# Side-chain substitutions in a minibinder against a pentapeptide repeat protein

A tyrosine flanked by lysine and arginine side chains marks the binding site on this pentapeptide repeat-containing protein from Chloroflexota. The starting design, a 69-residue minibinder, meets the site with two helices, an acidic loop and a short strand.

Target sequence, possibly one domain of the protein: MNKNHLEIILKSDFKDIENWHEQNQYEELDLSGAFFSGKDFSKFDFSRSILDHSTFIDCNLDETVFNSVKFRNATIENVSAKKSIFNRTNFFNSNLKNIDFYGSKFYRCVFTDAKIENISLKSTALYKVSWPATFNHLAN

Starting binder: MLSEEEKKKIIYKFNKMLRDLHYEAVKEGDSKENMIKSHKEFLKVKKEFDKALGDDDEDDDDDLEINFN

This is the structural model for those sequences.
Amino acid sequence: MNKNHLEIILKSDFKDIENWHEQNQYEELDLSGAFFSGKDFSKFDFSRSILDHSTFIDCNLDETVFNSVKFRNATIENVSAKKSIFNRTNFFNSNLKNIDFYGSKFYRCVFTDAKIENISLKSTALYKVSWPATFNHLAN
Amino acid sequence: MLSEEEKKKIIYKFNKMLRDLHYEAVKEGDSKENMIKSHKEFLKVKKEFDKALGDDDEDDDDDLEINFN
């Protein structure tokens, strides 16, 4: 965890984050272990974030960008993530519960060993996505 | 081959292009036609990015699944 990166995420709107990426050339954001509850992160660009062991509970992630993001061992619960893009996003061994991905796009994402409960994949685009063996994405 | 400075410039360019493509796709909506269009635009950018970094993985439209239910 880089506490300065966490402070930037907590203090900023999505336009401030765009400016930060412009100024810092999309350097990695170390948000590992961060705990987010009841946050509105709509339209945020989390690209190149390390969110390993993080928690998102009761958050809004609509229209967000997750390019090259790591969610290994993360918990994401009761989250709206509509019309978002996940490119090269790693959800290995994550806990994913009550998530609405309506209209989202997934490119080269890994959900190996993820525990998935009650997600919606309606109106999604899926390209080279690795699902856990116990999950039937066609039924969601 | 590529210096760290050169890699950083490529990474910056790709992330900015992906963000911009995504925000435009959101404005256009999530119809099947728009999602296919967005996918093709993304793959074009991805191929350029992978080539610039020395990764020549071939992508194929047959791998795309769109869930309209």

All structures here are computed, and each substitution's effect on binding comes from calculation rather than measurement. Each round modifies the incumbent, the best design so far. Residues belong to the binder unless identified as the target's.

## 1. Y12->R + E65->I

Y12->R + E65->I is predicted to diminish binding. On helix 1, arginine replaces a hydrogen bond to target E22 with a salt bridge but gives up packing against target E22 and Y26. On the strand, isoleucine keeps the backbone pairing with target L126 and loses the hydrogen bond to target H137. Either loss could be responsible.

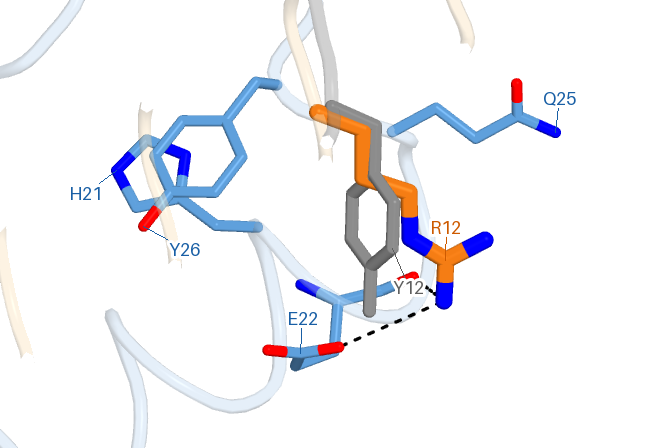
Y12->R beside target E22, Q25 and Y26, with the old side chain gray, the new one orange and target residues blue. These views use one predicted model apiece and draw its polar contacts as dashes; the text follows the consensus of the predictions, so the two can differ.

## 2. K46->R + D59->N

With K46->R + D59->N, predicted binding is essentially unchanged, and the starting design stays. Position 46 on helix 2 remains positive near target R88, though it no longer lies against target R108. Loop residue 59 loses its hydrogen bond to target Y127 and its salt bridges to target R108 and K128. These may be dispensable, or offset by reduced repulsion.

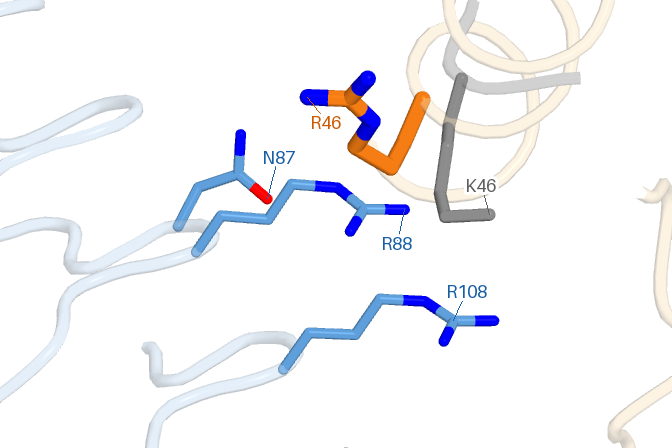
K46->R with target N87, R88 and R108.

## 3. F14->Q + L18->A

F14->Q + L18->A is predicted to diminish binding sharply, and the binder cannot be placed reliably. In the incumbent, L18 rests against target N67, while F14 has no persistent partner on the target. Removing both large hydrophobic side chains from helix 1 might weaken the fold as well as the interface.

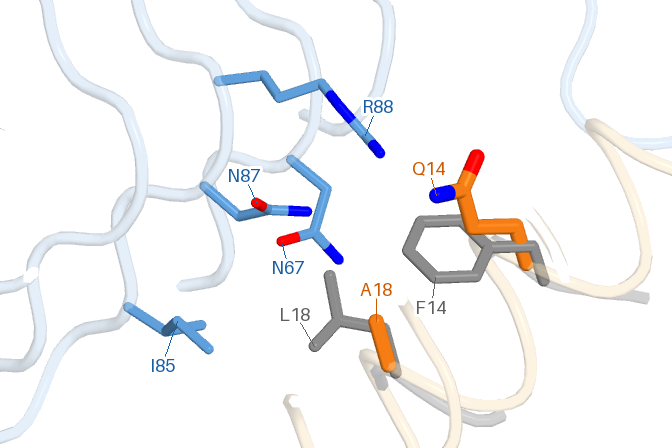
F14->Q + L18->A with target N67, I85, N87 and R88.

## 4. H22->Q + V26->R

Together, H22->Q + V26->R greatly diminish computed binding. H22 on helix 1 hydrogen-bonds to the backbone of target T64 and K83. Glutamine bonds to target E63 and K83 but loses contact with target S84. R26 adds a salt bridge to target E63 and bonds to the backbone of target K43, which Y23 releases. R19 also loses its bond to target Y26, so the new contacts may come at the neighbors' expense.

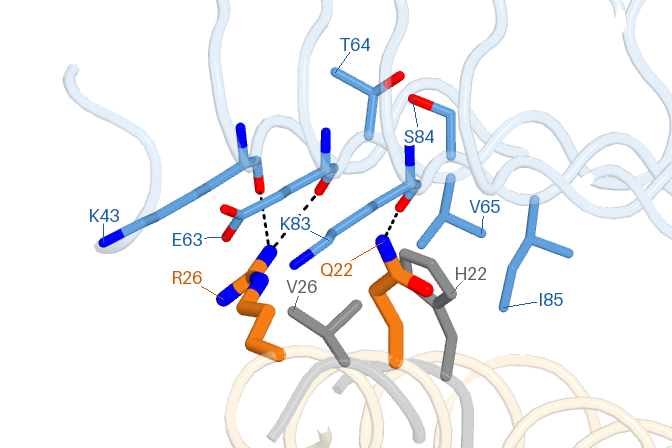
H22->Q + V26->R with target K43, E63, T64 and K83.

## 5. H22->N

H22->N alone is predicted to diminish binding substantially. Asparagine still touches target V65 and I85 but lacks histidine's hydrogen bonds to the target backbone, and Y23 loses its bond to target K43. Gains elsewhere, including a salt bridge from D30 to target K83, apparently cannot replace that polar anchoring.

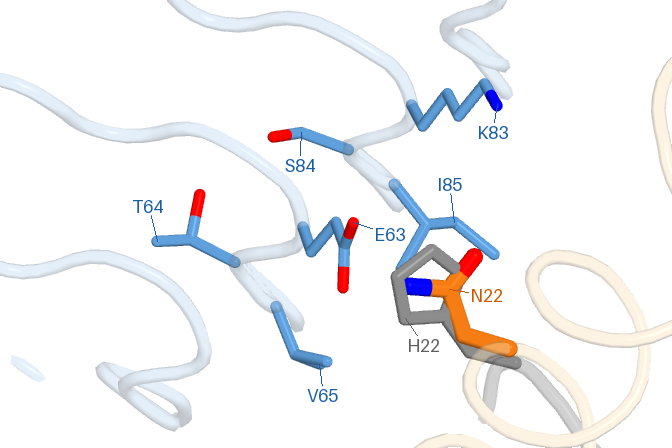
H22->N with target T64, V65, K83 and I85.

## 6. I11->A

Modelled binding diminishes with I11->A. Isoleucine on helix 1 lies against target R48, whereas alanine makes no lasting contact. The larger side chain probably helps by covering the arginine's aliphatic stem.

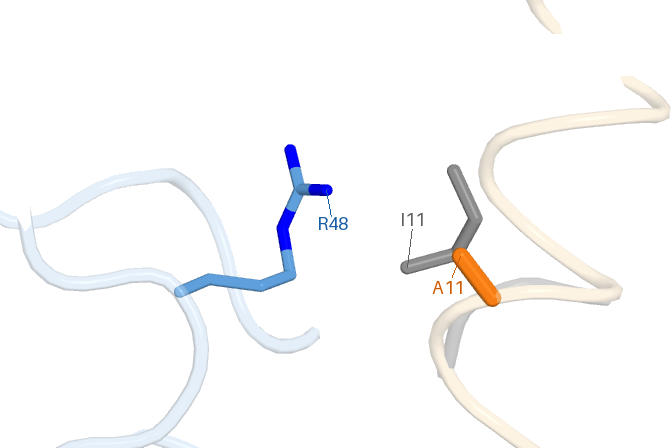
I11->A beside target R48.

## 7. Y12->T + V26->R + S38->L + D57->W

The combination Y12->T + V26->R + S38->L + D57->W is predicted to diminish binding severely, leaving no dependable bound structure. It removes the ring that meets target Y26 and the loop charge paired with target R108, while adding bulk near target E63, K105 and Y107. The individual effects cannot be separated.

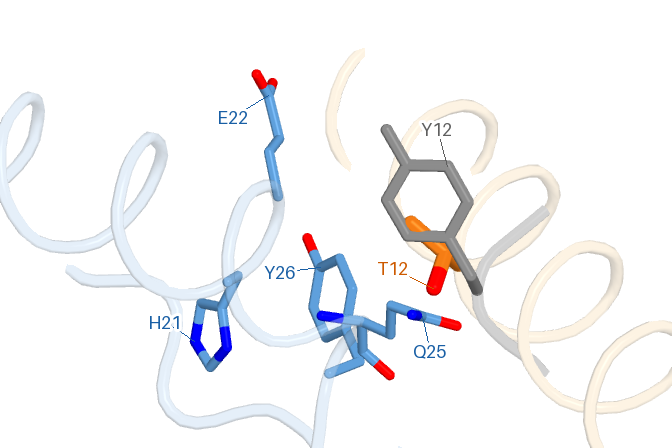
Y12->T with target E22, Q25 and Y26.

## 8. R19->S

R19->S is expected to diminish binding. From helix 1, arginine forms a salt bridge with target E22, hydrogen-bonds to target Y26 and lies against target D45. Serine only grazes this surface, suggesting that the acidic patch suits a long, positive side chain.

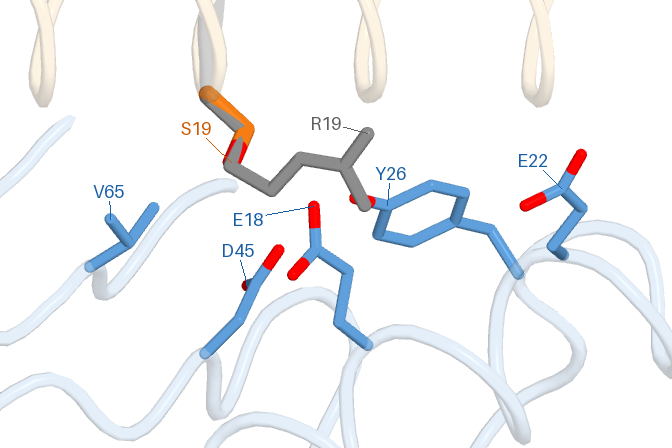
R19->S with target E18, E22, Y26 and D45.

## 9. F14->I + H22->T + I66->E + F68->L

F14->I + H22->T + I66->E + F68->L strongly diminishes predicted binding, and the binder's placement becomes uncertain. Of the replaced residues, only H22 engages the target closely, while I66 and F68 skim target residues 123 to 125. Losing histidine's hydrogen bonds is a plausible cause, as is disturbed hydrophobic packing within the binder.

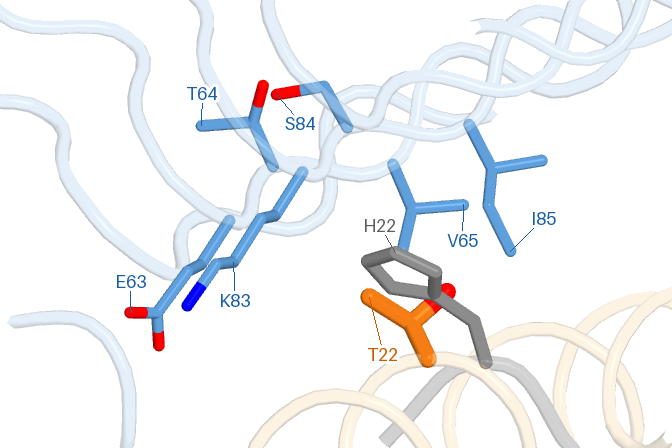
H22->T with target T64, K83, S84 and I85.

## 10. D63->N

D63->N is predicted to leave binding about the same and is not retained. Both side chains rest against target Y127 and K128, so the negative charge at this loop position seems to contribute little despite the nearby lysine.

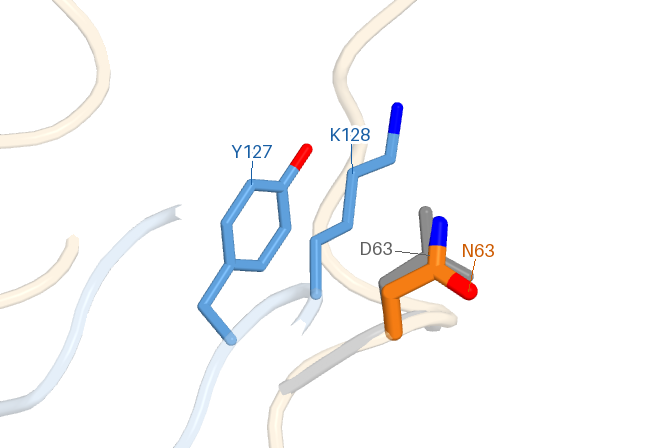
D63->N with target Y127 and K128.

## 11. N15->D + F42->E

N15->D + F42->E is predicted to boost binding, and this variant becomes the incumbent. On helix 1, N15 simply touches target Y26 and R48. Aspartate forms a salt bridge with target R48, a hydrogen bond to target S68 and a backbone hydrogen bond to target N67. On helix 2, glutamate trades phenylalanine's packing against target N87 and Y107 for a salt bridge with target K105.

Nearby, R19 gains a salt bridge to target E18, while Y12 lets go of target E22. Pairing acids with the target's basic residues probably explains the gain, although neither substitution is tested alone.

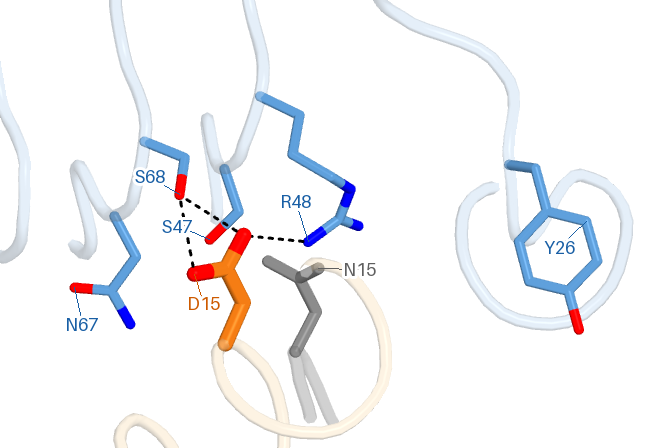
N15->D with target Y26, R48, N67 and S68.

## 12. R19->I + V26->Y

Computed binding diminishes steeply with R19->I + V26->Y, and no trustworthy complex emerges. Isoleucine cannot form the salt bridges that R19 now makes with target E18 and D45, a likely cost given round 8. Tyrosine may also crowd the spot where V26 meets target K83.

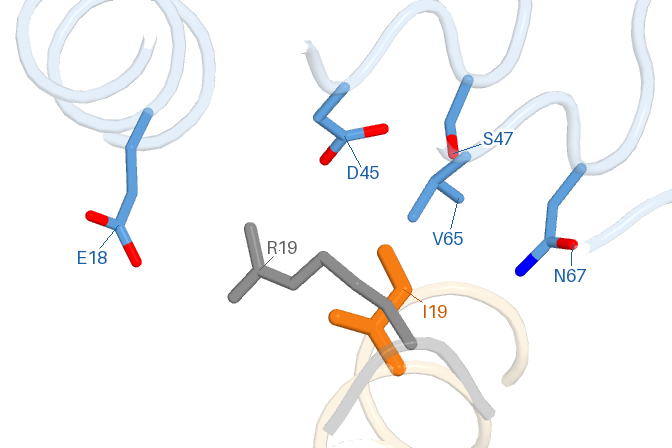
R19->I with target E18, D45 and V65.

## 13. D50->L + D55->Y

D50->L + D55->Y is predicted to diminish binding greatly, with no reliable bound arrangement. In the incumbent, D50 on helix 2 pairs with target R88 and R108 and hydrogen-bonds to target Y107, while loop residue D55 also pairs with target R88. Removing both acids may leave these arginines short of polar partners.

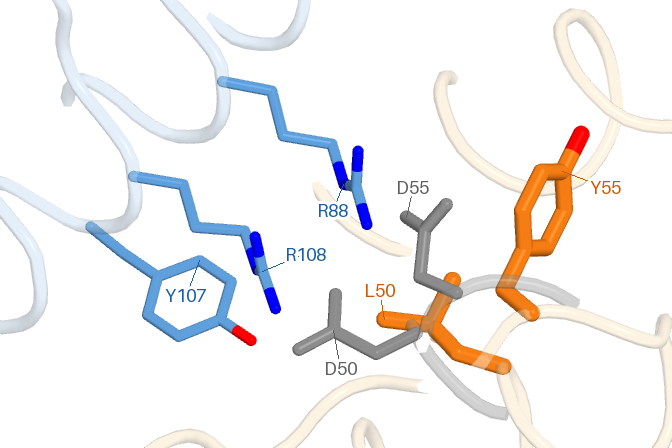
D50->L + D55->Y, overlaid on the earlier design's pose, with target R88, Y107 and R108.

## 14. V26->I + F49->M

V26->I + F49->M boosts predicted binding, and both substitutions are carried forward. Isoleucine leans on target E63 where valine touches target K83, and neighboring Y23 gains packing and a hydrogen bond to the backbone of target E63. On helix 2, methionine preserves phenylalanine's contact with target R88. Helix 1 may be better seated, but either substitution could account for the gain.

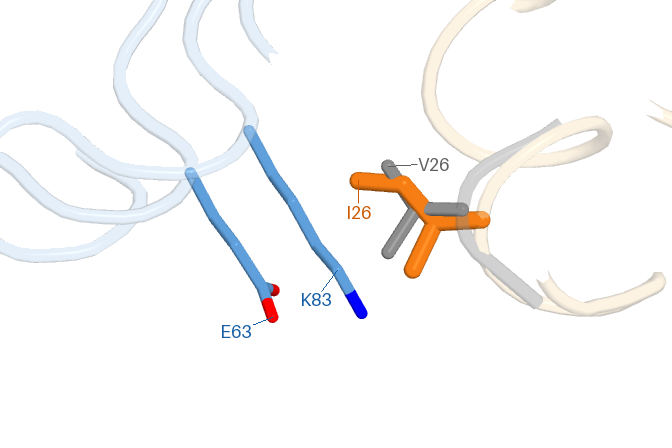
V26->I with target E63 and K83.

## 15. K46->A

K46->A is predicted to boost binding and joins the incumbent. Alanine gives up lysine's hydrogen bond to target N87 but still touches target Y107. L18, H22 and M35 gain packing against target I85, S84 and K105, respectively, while H22 and D50 lose hydrogen bonds to target K105 and Y107. Removing a positive charge from this basic neighborhood may help, which fits the lack of gain when round 2 preserves that charge.

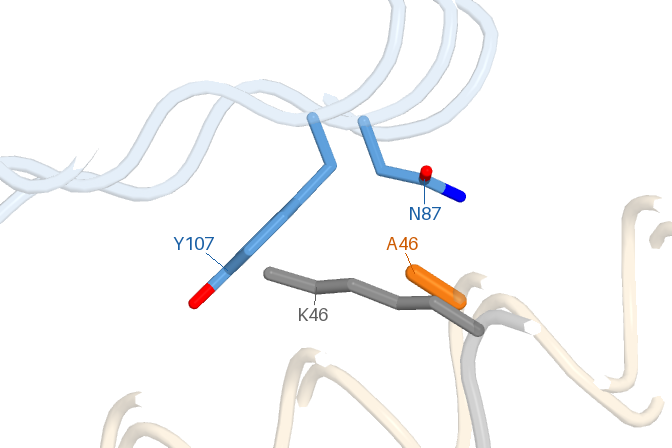
K46->A with target N87 and Y107.

## 16. H22->N + H39->A + D50->Y + E65->K

H22->N + H39->A + D50->Y + E65->K is expected to boost binding, and the whole set is kept. N22 retains the bond to the backbone of target K83 and adds one to target K105. On helix 2, A39 exchanges histidine's packing against target Y107 and A125 for contact with target K105, and makes a backbone hydrogen bond to target Y107. Y50 forgoes salt bridges but lies against target R88 and R108, as aromatic rings often do with arginine, and hydrogen-bonds to target N87. K65 keeps the strand pairing while losing the bond to target H137.

No single substitution can be credited. Unlike in round 5, asparagine finds hydrogen-bond partners here, which may explain why it is tolerated.

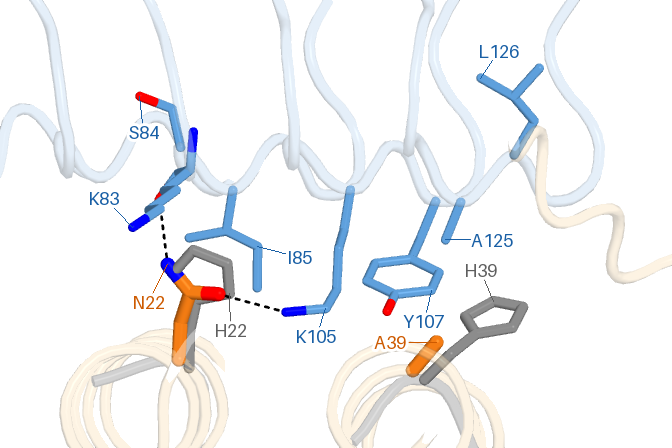
H22->N + H39->A with target K83, I85, K105 and Y107.

## 17. Y12->V + D15->L + I26->E + D56->R

Y12->V + D15->L + I26->E + D56->R is predicted to diminish binding drastically, and the complex is poorly defined. Leucine cannot reproduce D15's salt bridge to target R48, and valine offers target Q25 and Y26 less surface. E26 and R56 may also meet like charges at target E63 and R108, respectively.

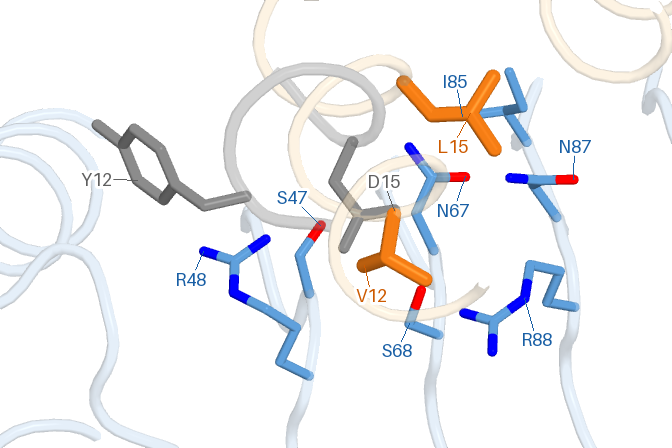
Y12->V + D15->L, overlaid on the earlier design's pose, with target R48, N67 and S68.

## 18. D15->L + M49->D + L64->Y + N69->Y

Modelled binding diminishes sharply with D15->L + M49->D + L64->Y + N69->Y, which yields no credible placement. In the incumbent, M49 touches target R88, loop residue L64 touches target Y127, and terminal N69 hardly reaches the target. D15->L, shared with round 17, is a reasonable suspect because it removes the carboxylate facing target R48 and S68, but it is never isolated.

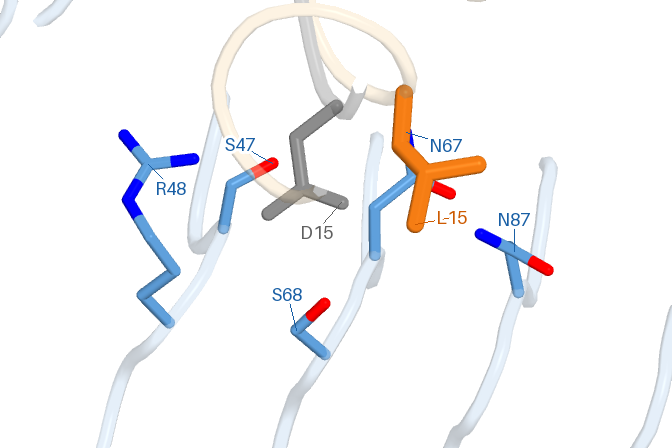
D15->L, overlaid on the earlier design's pose, with target R48, N67 and S68.

## The resulting design and the target's preferences

The best design comes from round 16 and carries N15->D + H22->N + V26->I + H39->A + F42->E + K46->A + F49->M + D50->Y + E65->K. It is predicted to bind far better than the start, and its interface is modelled with confidence.

Final binder: MLSEEEKKKIIYKFDKMLRDLNYEAIKEGDSKENMIKSAKEELKVAKEMYKALGDDDEDDDDDLKINFN

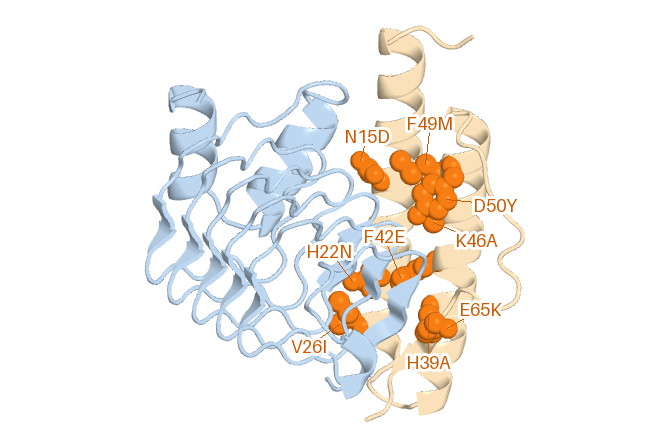
The final complex, with the target pale blue, the binder pale orange and side chains that differ from the start as orange spheres.

Along helix 1, the predictions favor local charge matching: aspartate at 15 for target R48, and arginine at 19 for target E18 and D45. Hydrophobic or aromatic residues at 11, 12, 18 and 26 supply the surrounding packing. Position 22 appears to need a polar side chain that bonds to the backbone of target K83, although that bond alone is not enough and the preferred residue depends on its neighbors.

Along helix 2, the favored combination is glutamate at 42 for target K105, alanine at 39 and 46, and methionine at 49 and tyrosine at 50 against the target's arginines. The loop supplies acids at 55 and 57 for target R108, and positions 65 and 67 pair through their backbones with the target strand at residues 123 to 126.

The predictions disfavor truncating positions 11 or 19 and keeping lysine at 46. They also argue against combinations that put leucine at 15, place a charged or aromatic residue at 26, strip the hydrophobic bulk from 14 and 18, or remove the acids at 50 and 55 together.